The binder in this run, an antibody Fv, covers a patch of a bacterial DUF1858 domain-containing protein made of two helical stretches and their adjoining loops. The surface mixes hydrophobic side chains, exposed backbone and charged groups. Structures and binding effects all come from prediction, so treat them as plausible estimates rather than measurements.

Target: MKLPITGDTLIEDVVRAYPKSVSVFLEFGIRAIVCGDVIWGTIKDEAERVGADLEKLLEALNKLTEERQIPTI

Starting design: VH: EVKLVESGEGLVKPGGSLKLSCAASGFTFSKSFMSWVRQTPEKRLDWVAYILLNDIIKYYADTVKGRFTISRDNARNTLYLQMSSLKSEDTAMYYCTRMDVSGDDWALDVWGTGTTVTVSS VL: DIVMTQSQKFMSTSVGDRVSVTCKASQNIRSYLAWYQQKSGQSPKVVIYSASNRYSGVPDRFTGSGSGTDFTLTISNVQSEDLAEYFCHQDYGPSWTFGGGTKLEIK

Computed backbone of the complex, before any changes:
Amino acid sequence: MKLPITGDTLIEDVVRAYPKSVSVFLEFGIRAIVCGDVIWGTIKDEAERVGADLEKLLEALNKLTEERQIPTI
Amino acid sequence: EVKLVESGEGLVKPGGSLKLSCAASGFTFSKSFMSWVRQTPEKRLDWVAYILLNDIIKYYADTVKGRFTISRDNARNTLYLQMSSLKSEDTAMYYCTRMDVSGDDWALDVWGTGTTVTVSS
Amino acid sequence: DIVMTQSQKFMSTSVGDRVSVTCKASQNIRSYLAWYQQKSGQSPKVVIYSASNRYSGVPDRFTGSGSGTDFTLTISNVQSEDLAEYFCHQDYGPSWTFGGGTKLEIK
């Protein structure tokens, strides 16, 4: 998955790479998983659907990538 | 026991103001979306506003934008609706409602008993 | 705003019958639809969430169906306690809107 996370990034790619992103999406009113399935579409499209602030959402999501880049063995 | 109790009913003149409160108990308030829904004398349900997990992200029906403010105090388990510039069309029973977002069953699953707002000259 | 239309305002039926309440959205809302029951003098109660899932404690004679724009609440083997008004509600967003309601009368 390319970094940084942008409005064109697929929600499923973010959730798969960073499972804690589900909670970040929820804080912005986005239901990333519906009936057991990760929703299809870009972050921009879902933010527009629910009326969320895309820039603040992307800022919060990209903070997860900074935390998750610490190497593990 | 999950419970929502509204208060602040009143009779006000057009242009007046009123603040409604909703006391929540029996669940983790800060983990739920909260909403105000009103029922008109004609028995129609009108969604008024909802607020996400904290006092930051809020959405309003077009008919109340700029006149009503939804807010929450997670430390006190209380939801509020500040109403101003009231119109006769705002006359309704106002319900406090919860959407529990911890699972897959997102719906307005808890409703209070309602509080009456009457706007008349 | 997404307009939710319940074309039938009143419906009359008999105990033991099957009745269907319809709801149409002005745009595709996927399955972001719930059905609420309101009995006289009471607050609304959720019956169906996500278009087709019964809420906990709801009798299996209540079924929800549809997706996209056209939704149906079906009550089979109607009972006298099903006398109520039924509302559809979308939470697709960003606004949340209700249908106008369908009042079910039992004879």
């Amino acid at each position: 998955m390319k970094l940084p996370i942008t409005g064109d990034t697929l929600i499923e790619d973010v959730v798969r790479a960073y499972p804690k992103s589900v909670s970040v999406f929820l804080e912005f009113g986005i239901r990333a998983i519906v009936c057991g399935d990760v929703i299809w579409g870009t972050i921009k499209d879902e933010a527009e659907r629910v009326g969320a602030d895309l820039e603040k959402l992307l800022e919060a999501l990209n903070k997860l990538t900074e935390e998750r880049q610490i190497p593990t063995i | 026991e999950v419970k929502l109790v509204e208060s602040g009913e009143g009779l006000v003149k057009p242009g007046g103001s009123l603040k409604l409160s909703c006391a929540a108990s029996g669940f983790t308030f800060s983990k739920s979306f909260m909403s105000w829904v009103r029922q008109t004398p004609e028995k129609r349900l009108d969604w008024v506003a909802y607020i996400l997990l904290n006092d930051i992200i809020k959405y309003y029906a077009d008919t109340v934008k700029g006149r009503f403010t939804i807010s929450r105090d997670n430390a006190r388990n209380t939801l509020y609706l500040q109403m101003s510039s009231l119109k006769s069309e705002d006359t309704a029973m106002y319900y406090c409602t919860r959407m529990d977002v911890s699972g897959d069953d997102w719906a307005l699953d808890v409703w209070g008993t309602g509080t009456t707002v009457t706007v008349s000259s | 705003d997404i307009v939710m239309t319940q074309s039938q305002k009143f419906m009359s039926t008999s105990v033991g019958d099957r009745v269907s309440v319809t709801c149409k959205a002005s745009q595709n809302i996927r399955s972001y639809l719930a059905w609420y029951q309101q009995k006289s003098g009471q607050s609304p109660k959720v019956v169906i969430y996500s278009a087709s899932n019964r809420y906990s404690g709801v009798p299996d004679r209540f079924t929800g169906s549809g997706s996209g724009t056209d939704f149906t609440l079906t009550i089979s083997n109607v009972q006298s306690e099903d006398l109520a008004e039924y509302f559809c509600h979308q939470d697709y967003g960003p606004s949340w809107t209700f249908g106008g309601g369908t009042k079910l009368e039992i004879k």

Numbering runs sequentially along each chain, not by an antibody scheme. Each step edits the parent sequence, the best design so far, and is compared with it.

## Step 1: Heavy-chain 33, 53 and 99

Q: Heavy-chain F33 and L53 rest on target L26, F33 also meets target G29, and heavy-chain M99 has no steady contact. Is F33W with L53W and M99E better, worse or the same?

A: Far worse, by prediction. No reliable pose emerges, so there are no contacts to explain why.

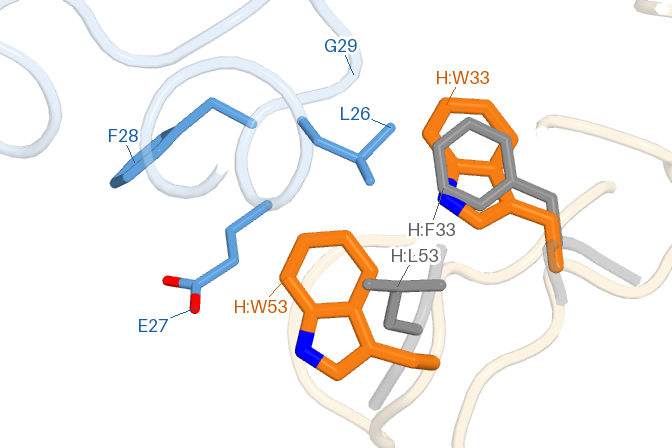
Heavy-chain F33W and L53W overlaid on the parent pose near target L26–G29, with old side chains gray, new ones orange and target residues blue. Each close-up shows one of several predicted models, with close polar atoms joined by dashes; the text goes by what most predictions agree on, which may be fewer bonds.

## Step 2: Heavy-chain 50, 59 and 101

Q: Heavy-chain Y50 grazes target V50, heavy-chain Y59 hydrogen-bonds to target G51's backbone, and heavy-chain V101 touches target L26. Do Y50F, Y59E and V101I help or hinder?

A: A large predicted hindrance. The model cannot place this variant with confidence, and no edit can be singled out.

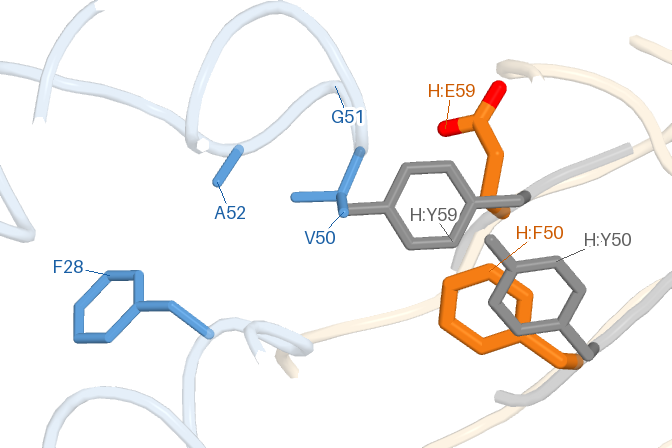
Heavy-chain Y59E and Y50F overlaid on the parent pose near target F28, V50 and G51.

## Step 3: Light-chain 91 and 94

Q: Light-chain D91 forms a salt bridge with target R31, and light-chain P94 brushes target R49–G51. How do D91H and P94K look?

A: Poor: predicted binding drops sharply and the pose is uncertain. Removing an acid and adding a lysine may suit this arginine-bearing surface badly.

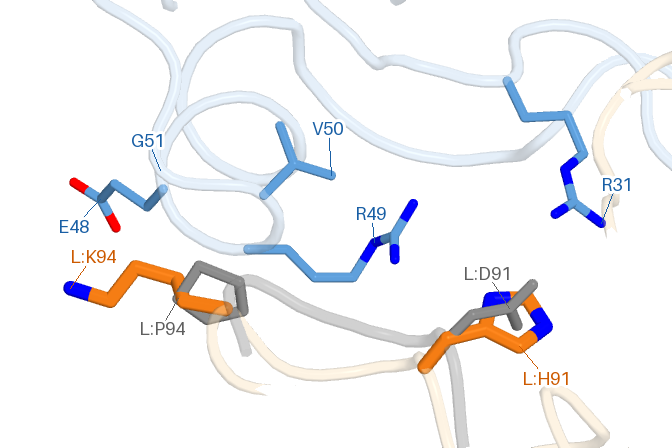
Light-chain P94K and D91H overlaid on the parent pose near target R31 and R49–G51.

## Step 4: Heavy-chain 33 and 106

Q: Heavy-chain F33 lies against target L26 and G29, and heavy-chain W106 against target L26 and R31. Where does F33W with W106D stand?

A: Far better, as modelled. Heavy-chain W33 hydrogen-bonds to target L26's backbone, which phenylalanine cannot do without a ring NH, and contacts target G29 and R31. Heavy-chain D106 forms a salt bridge with that arginine. Both plausibly contribute, outweighing heavy-chain Y59's lost hold on target G51. This becomes the parent sequence.

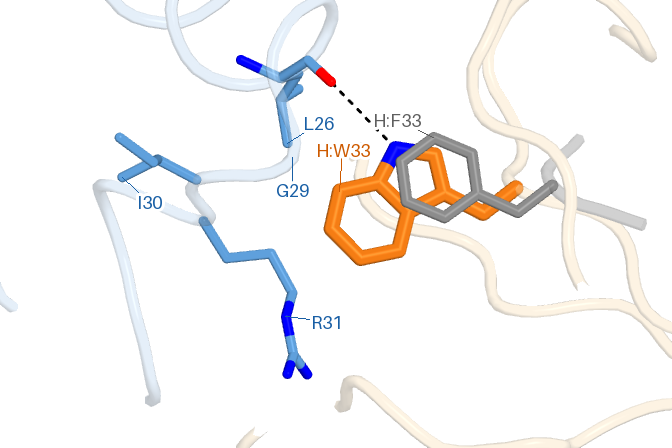
Heavy-chain F33W beside target L26, G29 and R31.

## Step 5: Heavy-chain 53 and 57, light-chain 91

Q: Heavy-chain L53 touches target L26 and E27, heavy-chain I57 touches target F28, and light-chain D91 pairs with target R31. What is the verdict on L53I, I57F and D91Y?

A: A major hindrance in the prediction, with no dependable pose. Losing light-chain D91's charge is again a suspect, though it never changes alone.

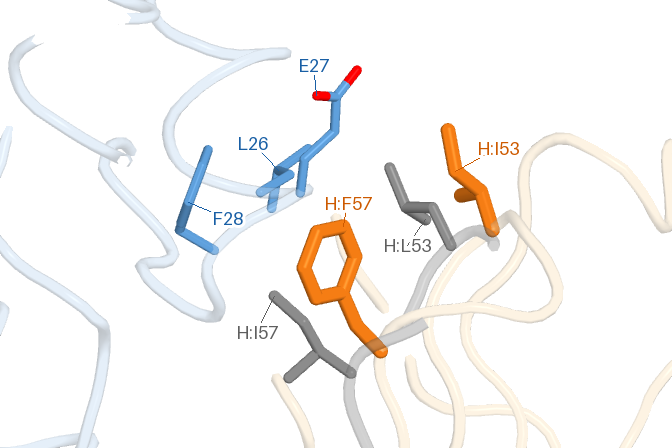
Heavy-chain I57F and L53I overlaid on the parent pose near target L26–F28.

## Step 6: Heavy-chain 101, 105 and 106

Q: In CDR-H3, heavy-chain V101 touches target L26 and R31, heavy-chain D105 has no steady partner, and heavy-chain D106 bridges to target R31. How do V101T, D105E and D106P look?

A: Promising: predicted binding improves. Heavy-chain T101 keeps valine's contacts and E105 stays free. Heavy-chain P106 gives up the salt bridge but sits against target R31 and V34, while heavy-chain D104 gains contact with target I33 and V34. Proline may stiffen the loop in a useful shape. All three edits carry forward.

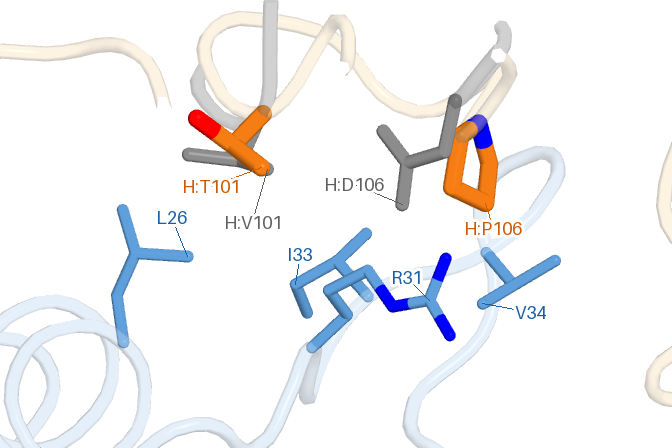
Heavy-chain D106P and V101T beside target L26, R31, I33 and V34.

## Step 7: Heavy-chain 53 and 59, light-chain 49

Q: Heavy-chain L53 meets target L26 and E27, heavy-chain Y59 bonds to target V50's backbone, and light-chain framework Y49 touches target C35. Is L53Y with Y59N and Y49A better or worse?

A: Much worse, the model predicts. Shortening both tyrosines might cost reach, but without a trustworthy pose the cause stays open.

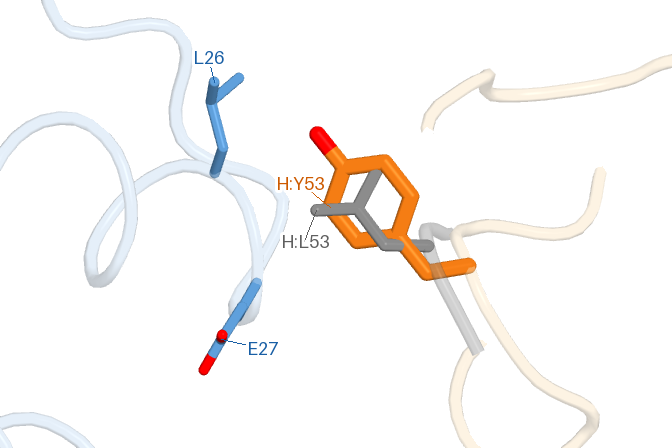
Heavy-chain L53Y beside target L26 and E27.

## Step 8: Heavy-chain 59, light-chain 32

Q: Heavy-chain Y59 hydrogen-bonds to target V50's backbone, and light-chain Y32 to target E46 and R49. Do Y59F and Y32F help or hinder?

A: They hinder predicted binding. Heavy-chain F59 only skims target V50 and G51, while light-chain F32 still leans on target R49 but makes no hydrogen bonds. The edits remove only hydroxyls, so at least one of those probably matters.

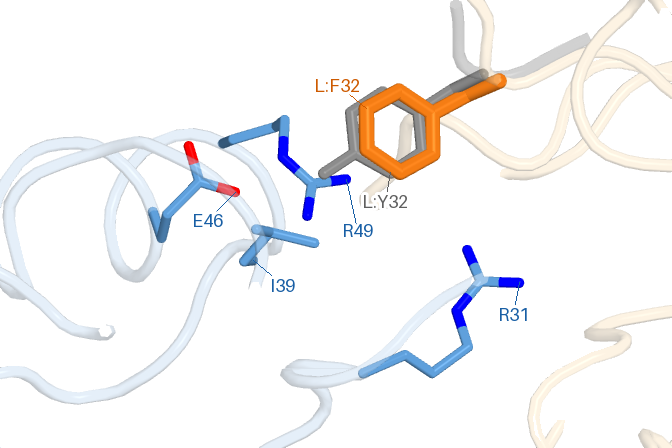
Light-chain Y32F beside target E46 and R49.

## Step 9: Heavy-chain 57, light-chain 30 and 49

Q: Heavy-chain I57 grazes target E27 and F28. Light-chain R30 bridges to target E46, close to the like-charged target R49, and light-chain Y49 touches target C35. How do I57L, R30F and Y49I look?

A: Poor, with a steep predicted decline and no settled pose. Phenylalanine cannot replace the salt bridge, which may be part of the reason.

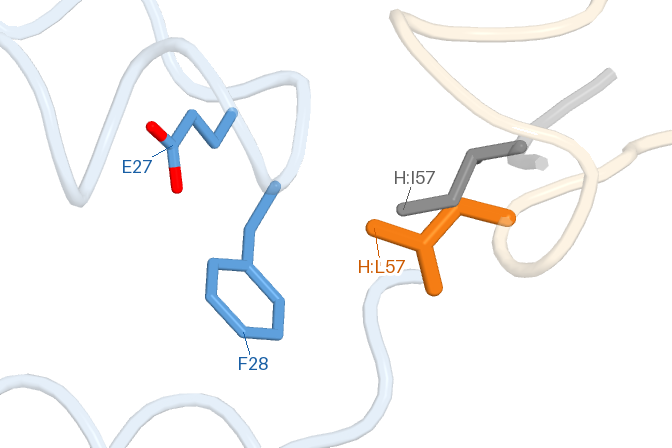
Heavy-chain I57L beside target E27 and F28.

## Step 10: Heavy-chain 104, light-chain 30 and 93

Q: Heavy-chain D104 lies along target I33–C35 and bonds to the backbone of target C35 and G36. Light-chain R30 pairs with target E46, and light-chain G93 skims target R49. Where do D104N, R30Y and G93I stand?

A: Far below the parent sequence in predicted binding. Heavy-chain N104 merely brushes target C35 and G36, light-chain Y30 has no steady contact, and light-chain I93 gains nothing. Weakening separate polar anchors together is the likely cost.

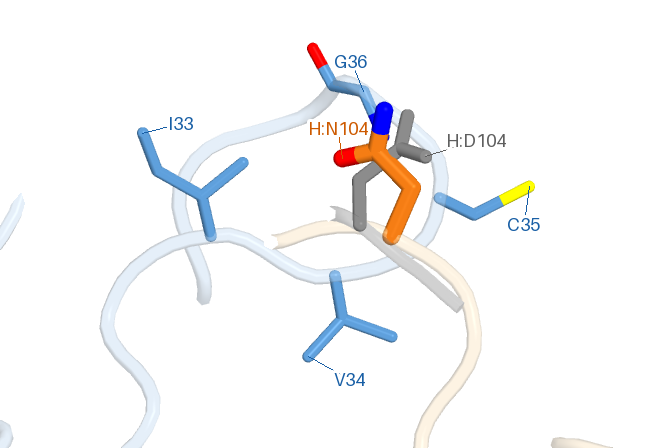
Heavy-chain D104N beside target I33–G36.

## Step 11: Heavy-chain 99, light-chain 95

Q: Heavy-chain M99 just reaches target R31, and light-chain S95 has no steady contact. Are M99E and S95P a help, a hindrance or neither?

A: Neither, really, by prediction. Heavy-chain E99 forms a salt bridge with target R31, which also bonds to the backbone of heavy-chain D100 and G103. Light-chain P95 stays free. Light-chain Y32 and D91 lose hydrogen bonds, perhaps cancelling the gain. The parent sequence stays.

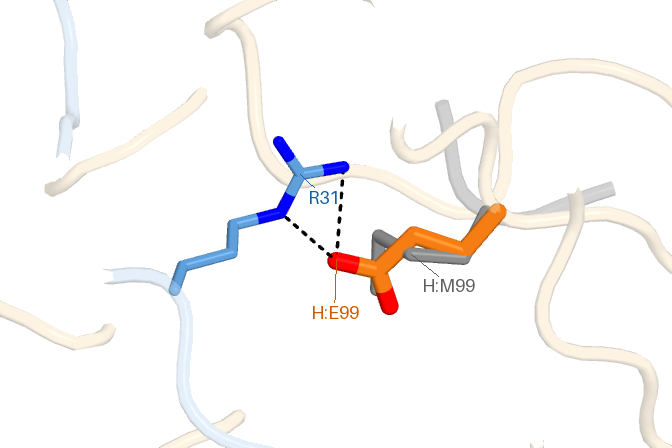
Heavy-chain M99E beside target R31.

## Step 12: Heavy-chain 33 and 106, light-chain 94

Q: Heavy-chain W33 bonds to target L26's backbone, heavy-chain P106 touches target R31 and V34, and light-chain P94 grazes target R49–G51. How do W33F, P106W and P94K look?

A: Poor: modelled binding deteriorates greatly. Heavy-chain F33 lacks the hydrogen bond, and heavy-chain W106 meets target L26 and R31 but not V34. Heavy-chain D104 loses much of its grip on target I33–C35. Light-chain K94's contact with target V50 and G51 apparently cannot compensate for restoring those starting residues.

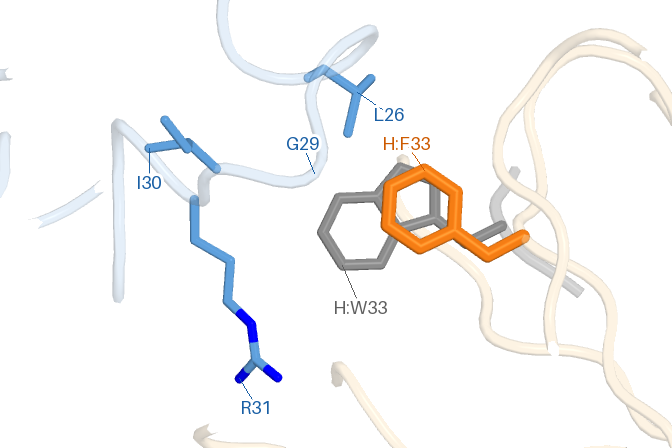
Heavy-chain W33F beside target L26, G29 and R31.

## Step 13: Heavy-chain 52, light-chain 32

Q: Heavy-chain L52 nestles against target F28 and G29, and light-chain Y32 bonds to target E46 and R49. Is L52W with Y32K better, worse or the same?

A: Far worse in the prediction, with no convincing pose. Tryptophan may be too bulky here, or lysine may repel target R49.

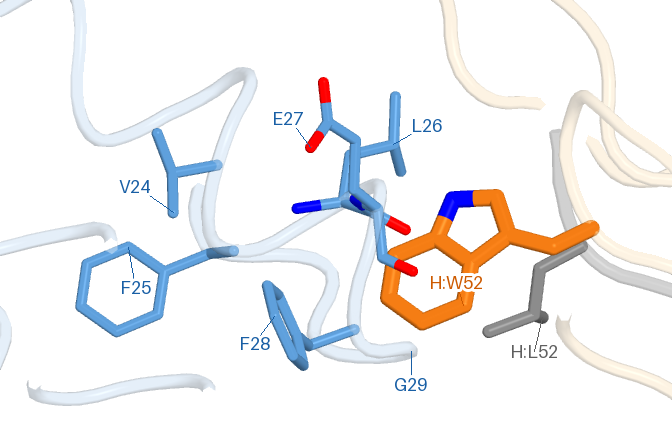
Heavy-chain L52W overlaid on the parent pose near target V24–G29.

## Step 14: Heavy-chain 59, light-chain 49 and 53

Q: Heavy-chain Y59 bonds to target V50's backbone, while light-chain Y49 and N53 touch target C35. What is the verdict on Y59R, Y49V and N53G?

A: Neither help nor hindrance, as computed. Heavy-chain R59 bonds to target G51's backbone instead, so another long donor seems workable. Both light-chain positions lose contact and heavy-chain D104 loosens, and the contacts don't explain why this costs so little. The edits are not kept.

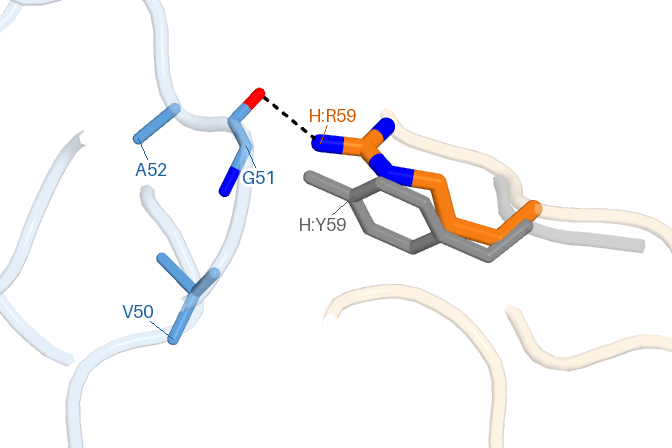
Heavy-chain Y59R beside target V50–A52.

## Step 15: Heavy-chain 53 and 99, light-chain 93

Q: Heavy-chain L53 touches target L26 and E27, heavy-chain M99 grazes target R31, and light-chain G93 grazes target R49. How do L53W, M99E and G93T look?

A: Promising: binding is predicted to improve. Heavy-chain W53's broad ring extends along the helix to target S23. Heavy-chain E99 bridges to target R31 as light-chain D91 lets go, and light-chain T93 hydrogen-bonds to target R49's backbone. Since M99E brought no net gain in step 11, the other edits may matter more. All three carry forward. Every edit from step 1 is now present, so their effect evidently depends on the surrounding sequence.

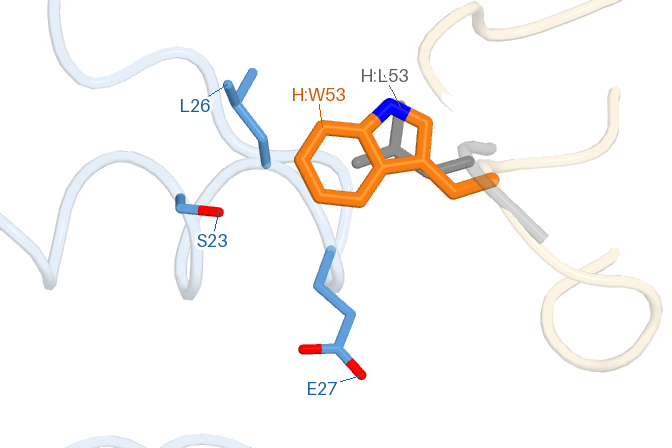
Heavy-chain L53W beside target S23, L26 and E27.

## Step 16: Heavy-chain 53 and 106

Q: Heavy-chain W53 covers target S23, L26 and E27, and heavy-chain P106 meets target R31 and V34. Where does W53L with P106E stand?

A: Worse, according to the model. Heavy-chain L53 falls short of target S23, while heavy-chain E106 loses target V34 and touches target R31 without a salt bridge. Reduced packing is a plausible cause.

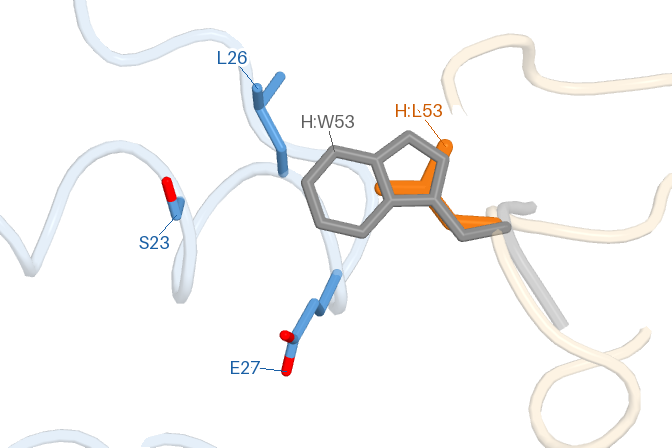
Heavy-chain W53L beside target S23, L26 and E27.

## Step 17: Heavy-chain 52, 100 and 106

Q: Heavy-chain L52 touches target F28 and G29, heavy-chain D100's backbone bonds to target R31, and heavy-chain P106 meets target R31 and V34. Do L52M, D100S and P106I help or hinder?

A: A large predicted hindrance, leaving the pose unresolved. CDR-H3 may lose its shape, though no contacts are available to confirm that.

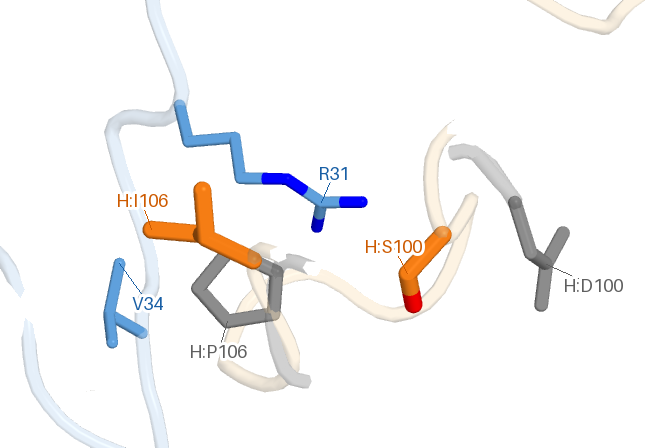
Heavy-chain P106I and D100S overlaid on the parent pose near target R31 and V34.

## What this target wants

The best design comes from step 15, with a confidently modelled interface and far better predicted binding than the start. It carries heavy-chain F33W, L53W, M99E, V101T, D105E and W106P, plus light-chain G93T.

Final design: VH: EVKLVESGEGLVKPGGSLKLSCAASGFTFSKSWMSWVRQTPEKRLDWVAYILWNDIIKYYADTVKGRFTISRDNARNTLYLQMSSLKSEDTAMYYCTREDTSGDEPALDVWGTGTTVTVSS VL: DIVMTQSQKFMSTSVGDRVSVTCKASQNIRSYLAWYQQKSGQSPKVVIYSASNRYSGVPDRFTGSGSGTDFTLTISNVQSEDLAEYFCHQDYTPSWTFGGGTKLEIK

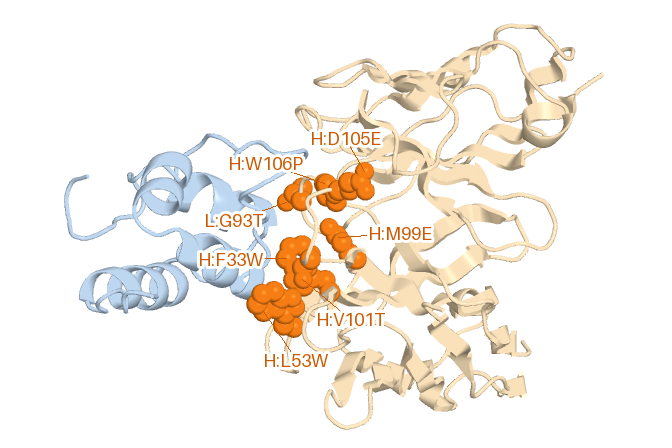
The final complex, with the target pale blue, the binder pale orange and side chains that differ from the start as orange spheres.

Over target S23–G29, the predictions favor broad hydrophobic cover with a backbone hydrogen bond: tryptophans at heavy-chain 33 and 53, with leucine at heavy-chain 52. Target R31 is best met by an acid, here heavy-chain E99, together with CDR-H3 backbone groups. Heavy-chain P106 and D104 suit the target's I33–G36 loop.

Around target E46–G51, the predictions favor polar partners: light-chain R30 for the salt bridge, light-chain Y32 and Y92 against target R49, and donors at light-chain 93 and heavy-chain 59 for exposed backbone.

Changes to avoid include restoring phenylalanine and tryptophan at heavy-chain 33 and 106, stripping the hydroxyls from both heavy-chain Y59 and light-chain Y32, and putting aromatics at light-chain 30 or 91. Every step combines edits, so these predicted preferences are firmer for combinations than for any single residue.